# Side-chain substitutions in a minibinder against RaiA

The target was ribosome-associated translation inhibitor RaiA from the Bacteroidota/Chlorobiota group.

Target sequence: METPLQVTARHFDARPALRDHATKRLEKLERFYDGIVDAQVVLDADGRPPNDKKAEMTIGVYQKRLSATSTAASHEEAIDDCAEGLRRQLKTYKGKLKSTNQDRW

Starting binder: SNLPFDPEALMRAAAAGDGPRLLELVRAVRAGMDPNVSPRSAHDQAMFFRRLLRRLRNSRISPEDKERIIAEVTAIQWALRRYAEQ

A model of the two together, with the target as the first chain:
């Protein structure tokens, strides 16, 4: 991974598989937009089971940090939700950088 | 390029498989970093180092030297992020 990724778990130790999951989701975002220069994932478990696994995913782009949060039944699911939210924000961001809103990625 | 170092020198060292030279150049970049870097320059540098790491992965440089160079570049990347947050 050429883009630095920091994964922080609050109140628990993130398993290697969970860090690998975050890496794979960042790689998908990078295929969508090649201007991501760093990423952070903060994981927590807050609230009542079963939907108490939280993720916040933040990516750095030119002059902006884009962020998404989600709570789900698993951290993997929460990360997936965050990545999809970031993909939508990247679509808007990419459209603003290039030209009018008619251009495709 | 408006980078505060010579990007072609780093890329040529990687292409030549010259691990010791590339490590020397990356260490010089790290030692000379300016915390007051502009957002444009910080972003351009971050993009360059992503490209350098991609080239390094595909280079003939020894695994030992690759590991050392990656450690230095990773430190630079996190420093650029910290400076951009100031």

All structures and outcomes were computed predictions rather than measurements.

## A46->Q and R54->Q

The first candidate changed two residues in binder helix 3: A46, which rested on target V37, and R54, which lay against target E2. The mutant's predicted binding was diminished. No reliable pose emerged, but glutamine may have been too bulky beside V37.

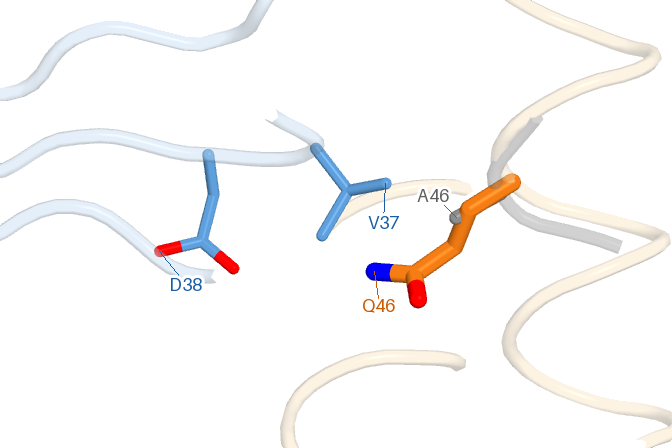
A46->Q is shown with the old side chain gray, the new one orange, and target V37 and D38 blue. Throughout, dashed lines are the polar contacts of just the one model drawn; the text goes by what most predictions agree on, which may be fewer bonds.

## R40->M and W78->Q

R40 in helix 3 touched target Y62, while W78 in helix 4 covered target P4, Q6 and D38. The pair was predicted to be strongly affinity-reducing. The binder could not be placed with confidence, possibly for want of tryptophan's broad ring.

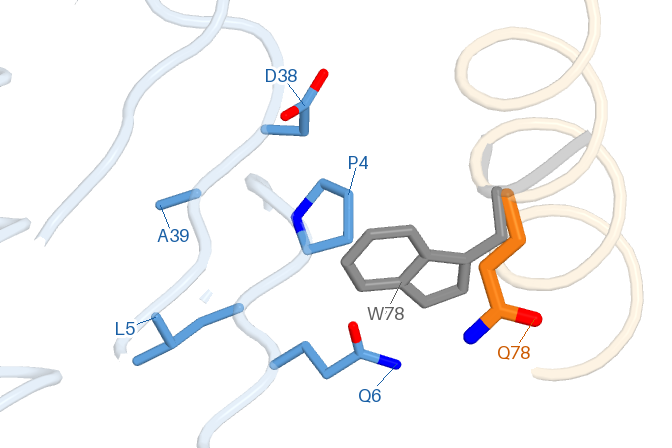
W78->Q is overlaid on the starting pose near target P4, Q6 and D38.

## R57->E and W78->R

This candidate replaced the same tryptophan along with R57, a helix 3 residue salt-bridged to target E2. Here the substitutions sharply lowered modelled binding. The pose was uncertain, though glutamate could have repelled E2, and arginine may have been a poor replacement for the ring.

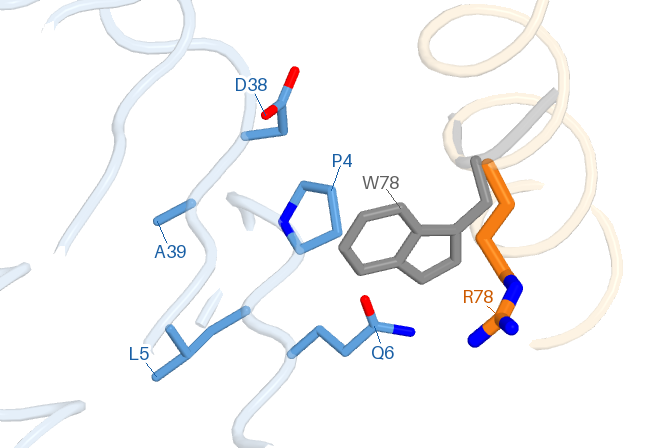
W78->R is overlaid on the starting pose near target P4, Q6 and D38.

## P39->D and Q77->D

P39 in helix 3 grazed target Y62 and Q63. Q77 in helix 4 hydrogen-bonded to the target's E2 backbone and touched its P4. The variant was dropped, with far worse predicted binding. It had no dependable pose; added negative charge plausibly suited this acidic site poorly.

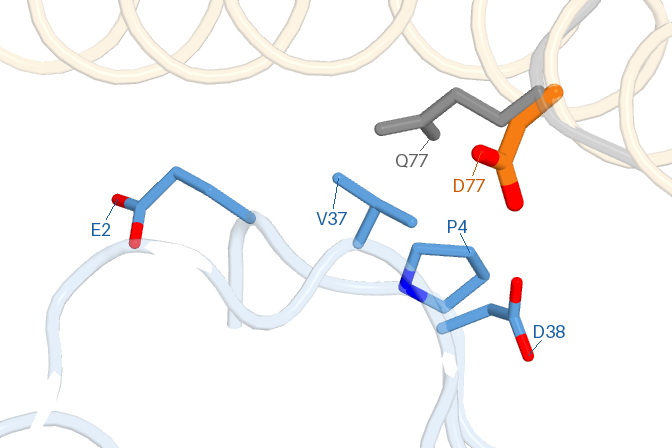
Q77->D is overlaid on the starting pose near target E2, P4 and D38.

## R40->L and R50->T

R40 leaned on target Y62. R50, also in helix 3, touched target E2 and I36, salt-bridged to D34, and hydrogen-bonded to T3 and the D34 and I36 backbones. The substitutions were expected to weaken binding greatly. No clear arrangement was found, and threonine was probably too short for that network.

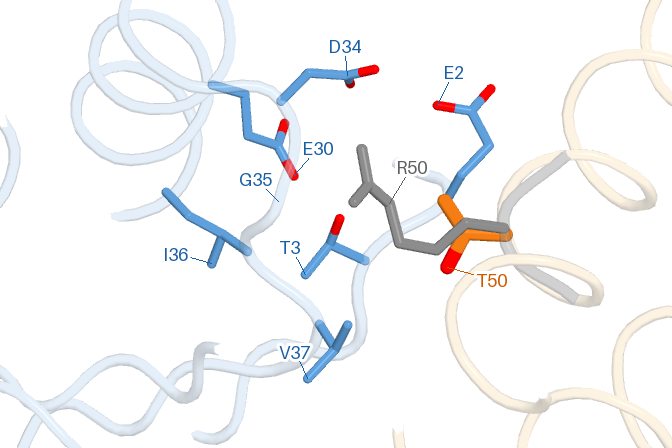
R50->T is overlaid on the starting pose near target T3, D34 and I36.

## R50->V and L53->D

R50 was replaced together with L53, which sat one turn along against target E2. Computed binding was greatly diminished in this mutant. Its placement was unresolved, but valine's side chain offered no hydrogen bonds, and aspartate may have repelled E2.

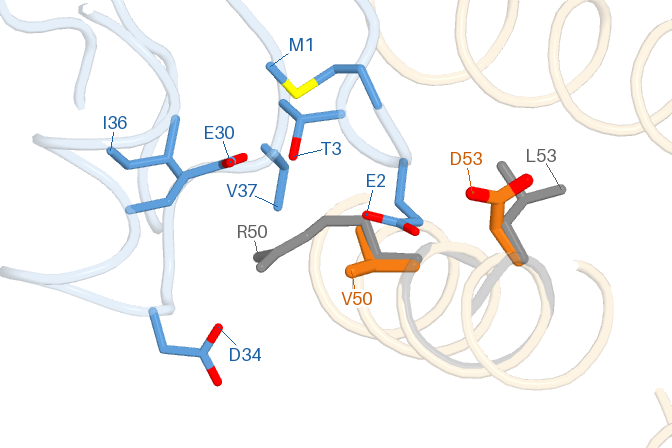
R50->V and L53->D are overlaid on the starting pose near target E2, D34 and I36.

## R50->L and R81->M

Alongside R50, this candidate changed R81 in helix 4, which salt-bridged to target D38 and hydrogen-bonded to Q40, close to the target's positive R65. The prediction marked the pair as strongly affinity-reducing. No trustworthy pose remained, perhaps because neither hydrophobic replacement could supply the polar contacts.

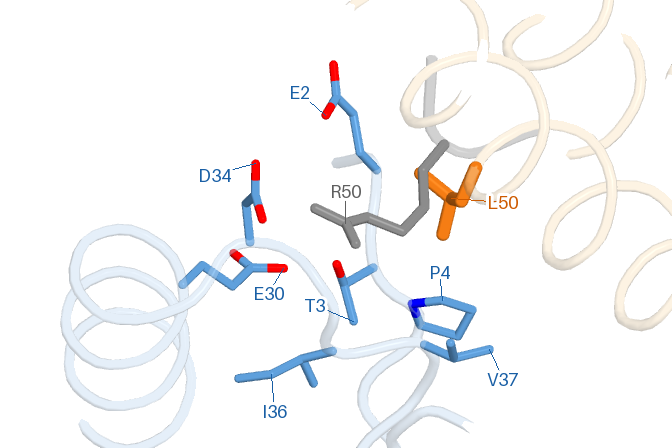
R50->L is shown near target E30, D34 and I36.

## P39->Y and H43->M

In helix 3, P39 skimmed target Y62 and Q63, and H43 rested on Y62. Here the substitutions lowered predicted binding, and the starting binder remained the current lead. The pose was too uncertain to show why.

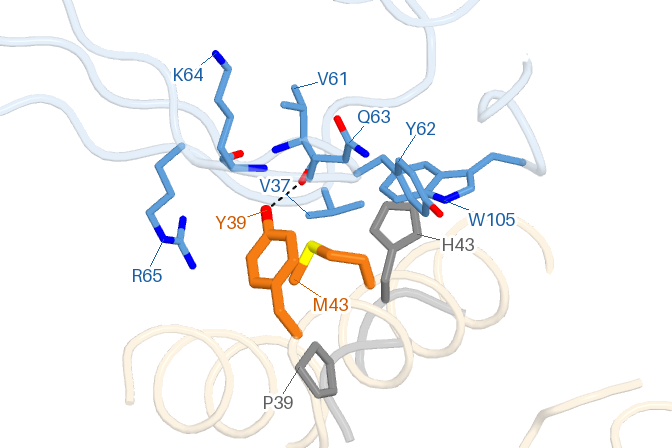
P39->Y and H43->M are shown near target V61, Y62 and Q63.

## R50->K and E85->R

R50 held the target loop at D34 and I36, while E85 in helix 4 only brushed target R65. The variant was a keeper, predicted to bind far better, and became the current lead.

K50 retained both backbone hydrogen bonds, lost the bond to target T3, and salt-bridged to target E30 instead of D34. R85 made no lasting contact, and binder R40 came near the like-charged target R104. Lysine's compact charged tip may have fitted better, while E85->R made the binder more positive opposite an acidic site. Neither substitution was tested alone.

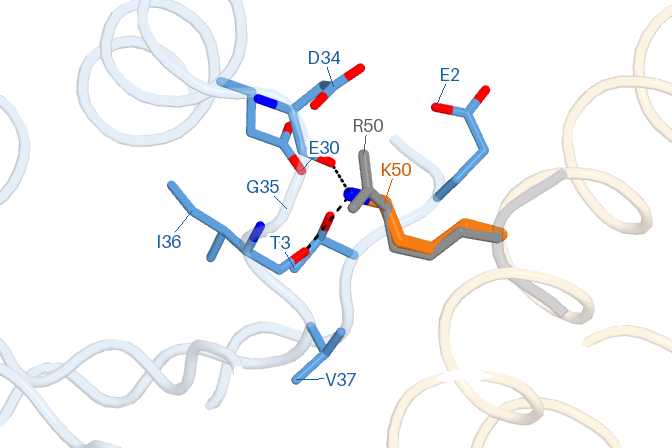
R50->K is shown near target E30, D34 and I36.

## N58->E and R81->A

N58 in helix 3 had no stable target contact. R81 bonded to target D38 and Q40 but also pressed against target R65. The pair was expected to improve binding, and both substitutions were carried into the current lead.

A81 simply touched D38, and E58 found no steady partner. Binder K50 gained a hydrogen bond to target T3, and binder R54 a salt bridge to target E2. Relieving repulsion at position 81 may have outweighed the lost bonds, although binder R85 now lay against R65 and a contribution from E58 could not be excluded.

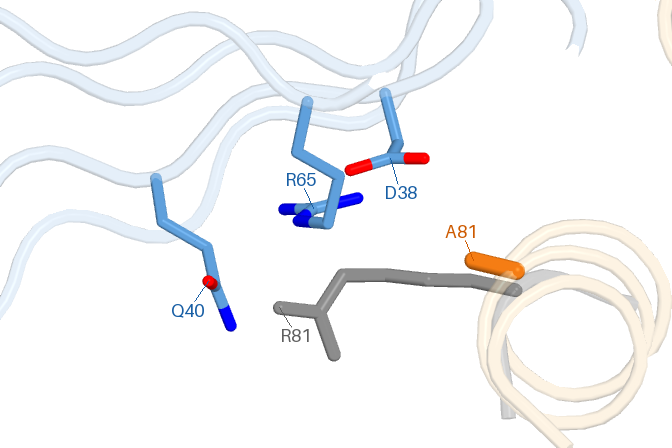
R81->A is shown near target D38, Q40 and R65.

## H43->F and E72->D

H43 touched target Y62, whereas E72 in helix 4 had no regular target partner. The mutant's predicted binding was roughly preserved, and the current lead stood. F43 spread over target G35, V37, Y62 and R104, while D72 stayed unengaged. Another aromatic ring seemed tolerated, but the wider contact brought no evident gain.

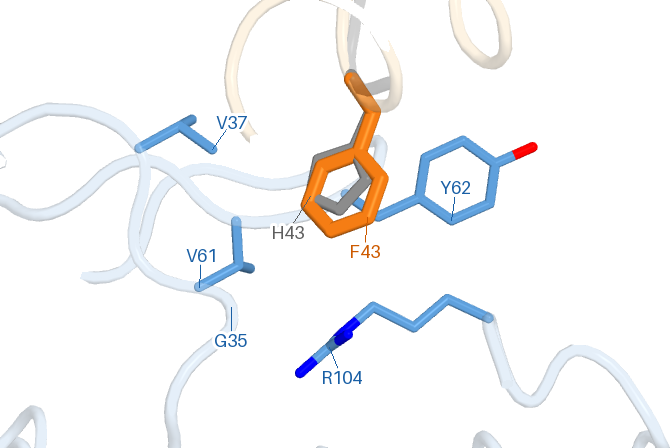
H43->F is shown near target G35, V37, Y62 and R104.

## Q77->R and R85->Y

Q77 hydrogen-bonded to the target's E2 backbone, and R85 lay against target R65. These substitutions were modelled as strongly affinity-reducing.

The pose shifted, with Y85 hydrogen-bonding to target D38 and lying across the neighbouring strands, and binder H43 reaching target G60 and V61. R77 kept only target P4, binder K50 lost target E2 and T3, and binder M47 lost target G35. The new contacts apparently failed to repay those losses.

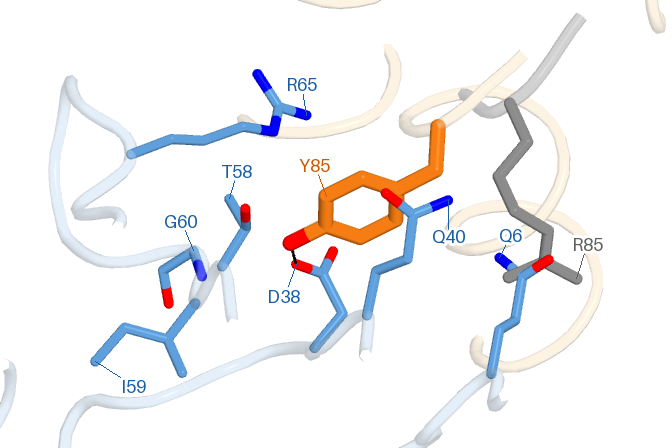
R85->Y is shown near target D38, Q40 and R65, with the previous binder overlaid on the new pose.

## H43->M and Q77->V

H43 sat on target Y62, and Q77 engaged target E2 and P4. Here the substitutions lowered computed binding steeply. M43 touched target V37, V61 and Y62, but V77 kept only P4, and binder R54 lost its salt bridge to E2. The looser hold on E2 may have outweighed a new salt bridge from binder R85 to target D38.

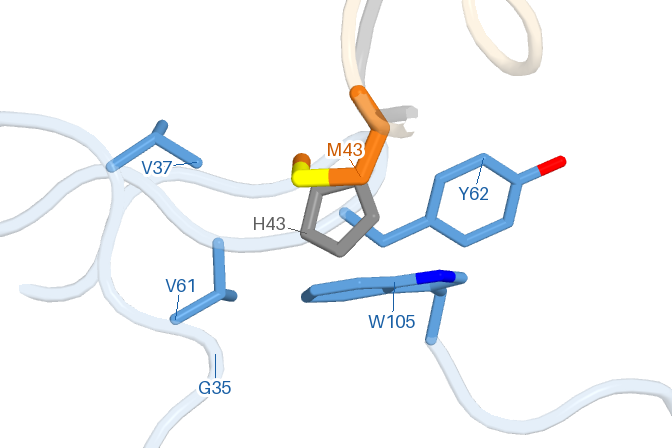
H43->M is shown near target V37, V61 and Y62.

## L53->K and Q77->I

L53 lay against target E2, whose backbone Q77 bonded. The variant was dropped for worse predicted binding. I77 touched only target P4, and binder K50 lost its bond to the target's D34 backbone. K53 took over hydrogen bonding to the E2 backbone, perhaps explaining why this candidate suffered less than others lacking Q77.

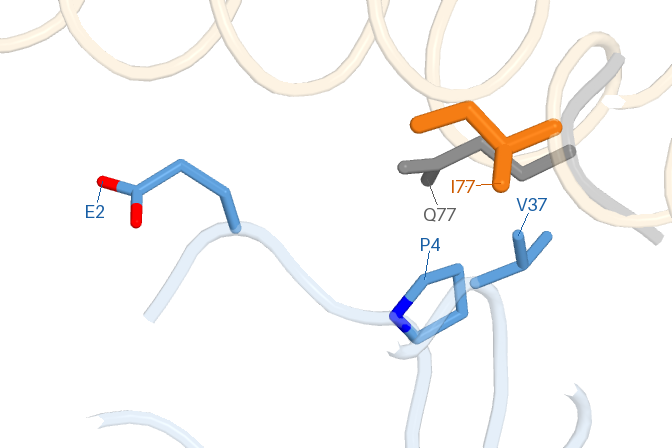
Q77->I is shown near target E2, P4 and V37.

## P7->A and H43->L

P7 in helix 1 made no consistent target contact, and H43 met target Y62. The pair was expected to weaken binding severely. L43 still touched Y62, A7 remained unengaged, and binder K50 lost its bond to target T3. These small changes did not explain so large a loss.

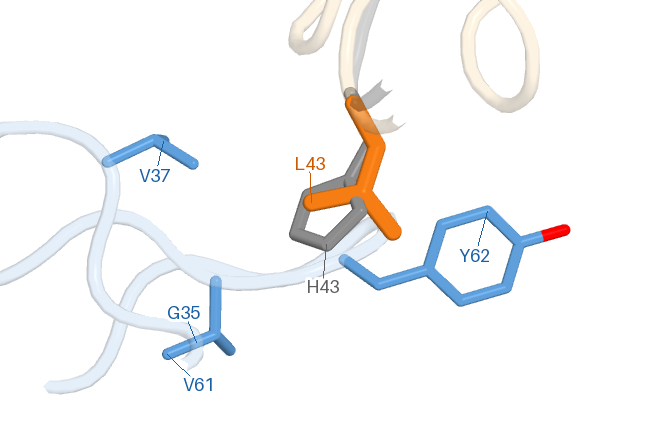
H43->L is shown near target V37, V61 and Y62.

## K50->I and R85->D

K50 bonded to target T3, E30 and the D34 and I36 backbones, while R85 touched target R65. Modelled binding of the mutant was greatly diminished. No convincing pose was obtained, and losing lysine's network probably outweighed any attraction between aspartate and R65.

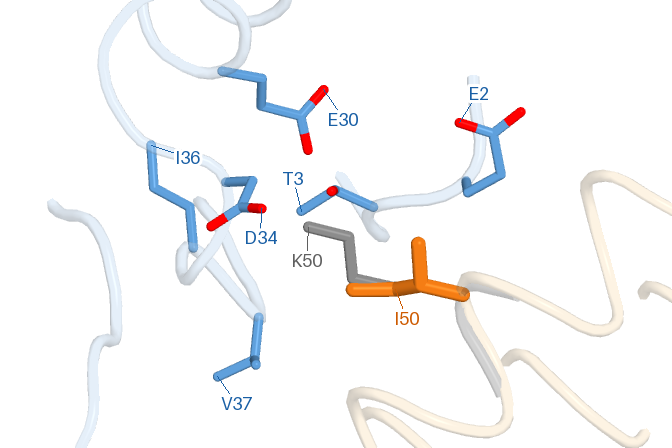
K50->I is overlaid on the current lead's pose near target E30, D34 and I36.

## M33->Q and M47->R

M33, in a binder loop, had no steady partner, while M47 in helix 3 covered target G35 and V37. The pair was strongly affinity-reducing in the prediction. Q33 stayed uninvolved, and R47 exchanged methionine's contacts for a salt bridge to target D34, suggesting that nonpolar packing mattered more here.

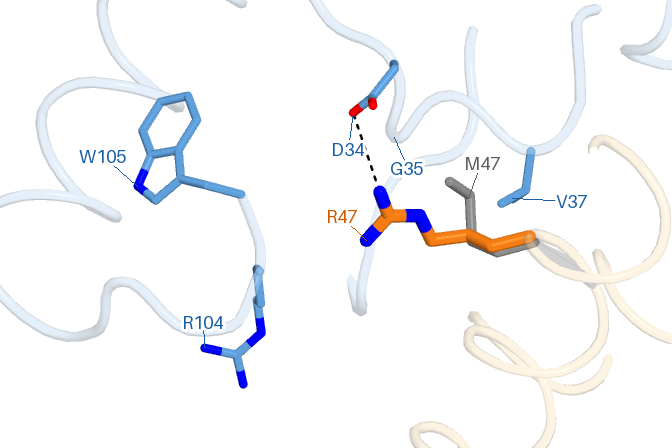
M47->R is shown near target D34, G35 and V37.

## K50->L and Q77->L

K50 gripped the target backbone at D34 and I36, as Q77 did at E2. Here the substitutions greatly lowered predicted binding. The binder had no well-defined placement, plausibly because leucine side chains could not make those hydrogen bonds.

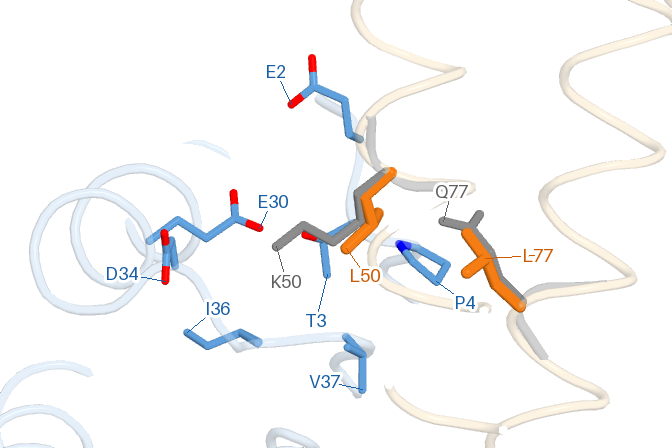
K50->L and Q77->L are overlaid on the current lead's pose near target E2, P4, D34 and I36.

## What the predictions favored

The best design carried R50->K, N58->E, R81->A and E85->R, and was predicted to bind far better than the start, with a confidently modelled interface.

Final binder: SNLPFDPEALMRAAAAGDGPRLLELVRAVRAGMDPNVSPRSAHDQAMFFKRLLRRLRESRISPEDKERIIAEVTAIQWALARYARQ

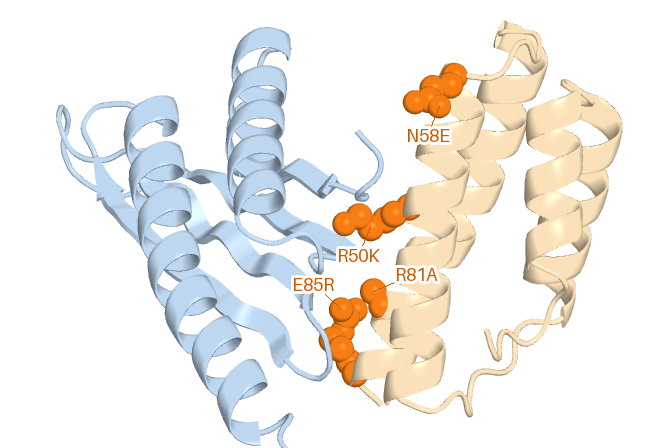
The final complex shows the target in pale blue, the binder in pale orange and the substituted side chains as orange spheres.

The predictions favored helices 3 and 4 holding the target's exposed backbone, although paired substitutions left each positional preference an inference. Lysine suited binder position 50, reaching target E30 and the D34 and I36 backbones, and glutamine suited position 77, bonding to the E2 backbone. Binder R54 and R57 supplied positive charge beside E2.

Around these anchors, the favored packing came from a small residue at 46 and methionine at 47 against target V37, tryptophan at 78 over target P4 and Q6, and histidine or phenylalanine at 43 against target Y62. Alanine sufficed at 81, while the value of binder E58 and R85 remained unclear.

The predictions argued against hydrophobic or short residues at 50, acids at 53, 57 or 77, and replacing binder M47, Q77 or W78, even when new contacts appeared in exchange.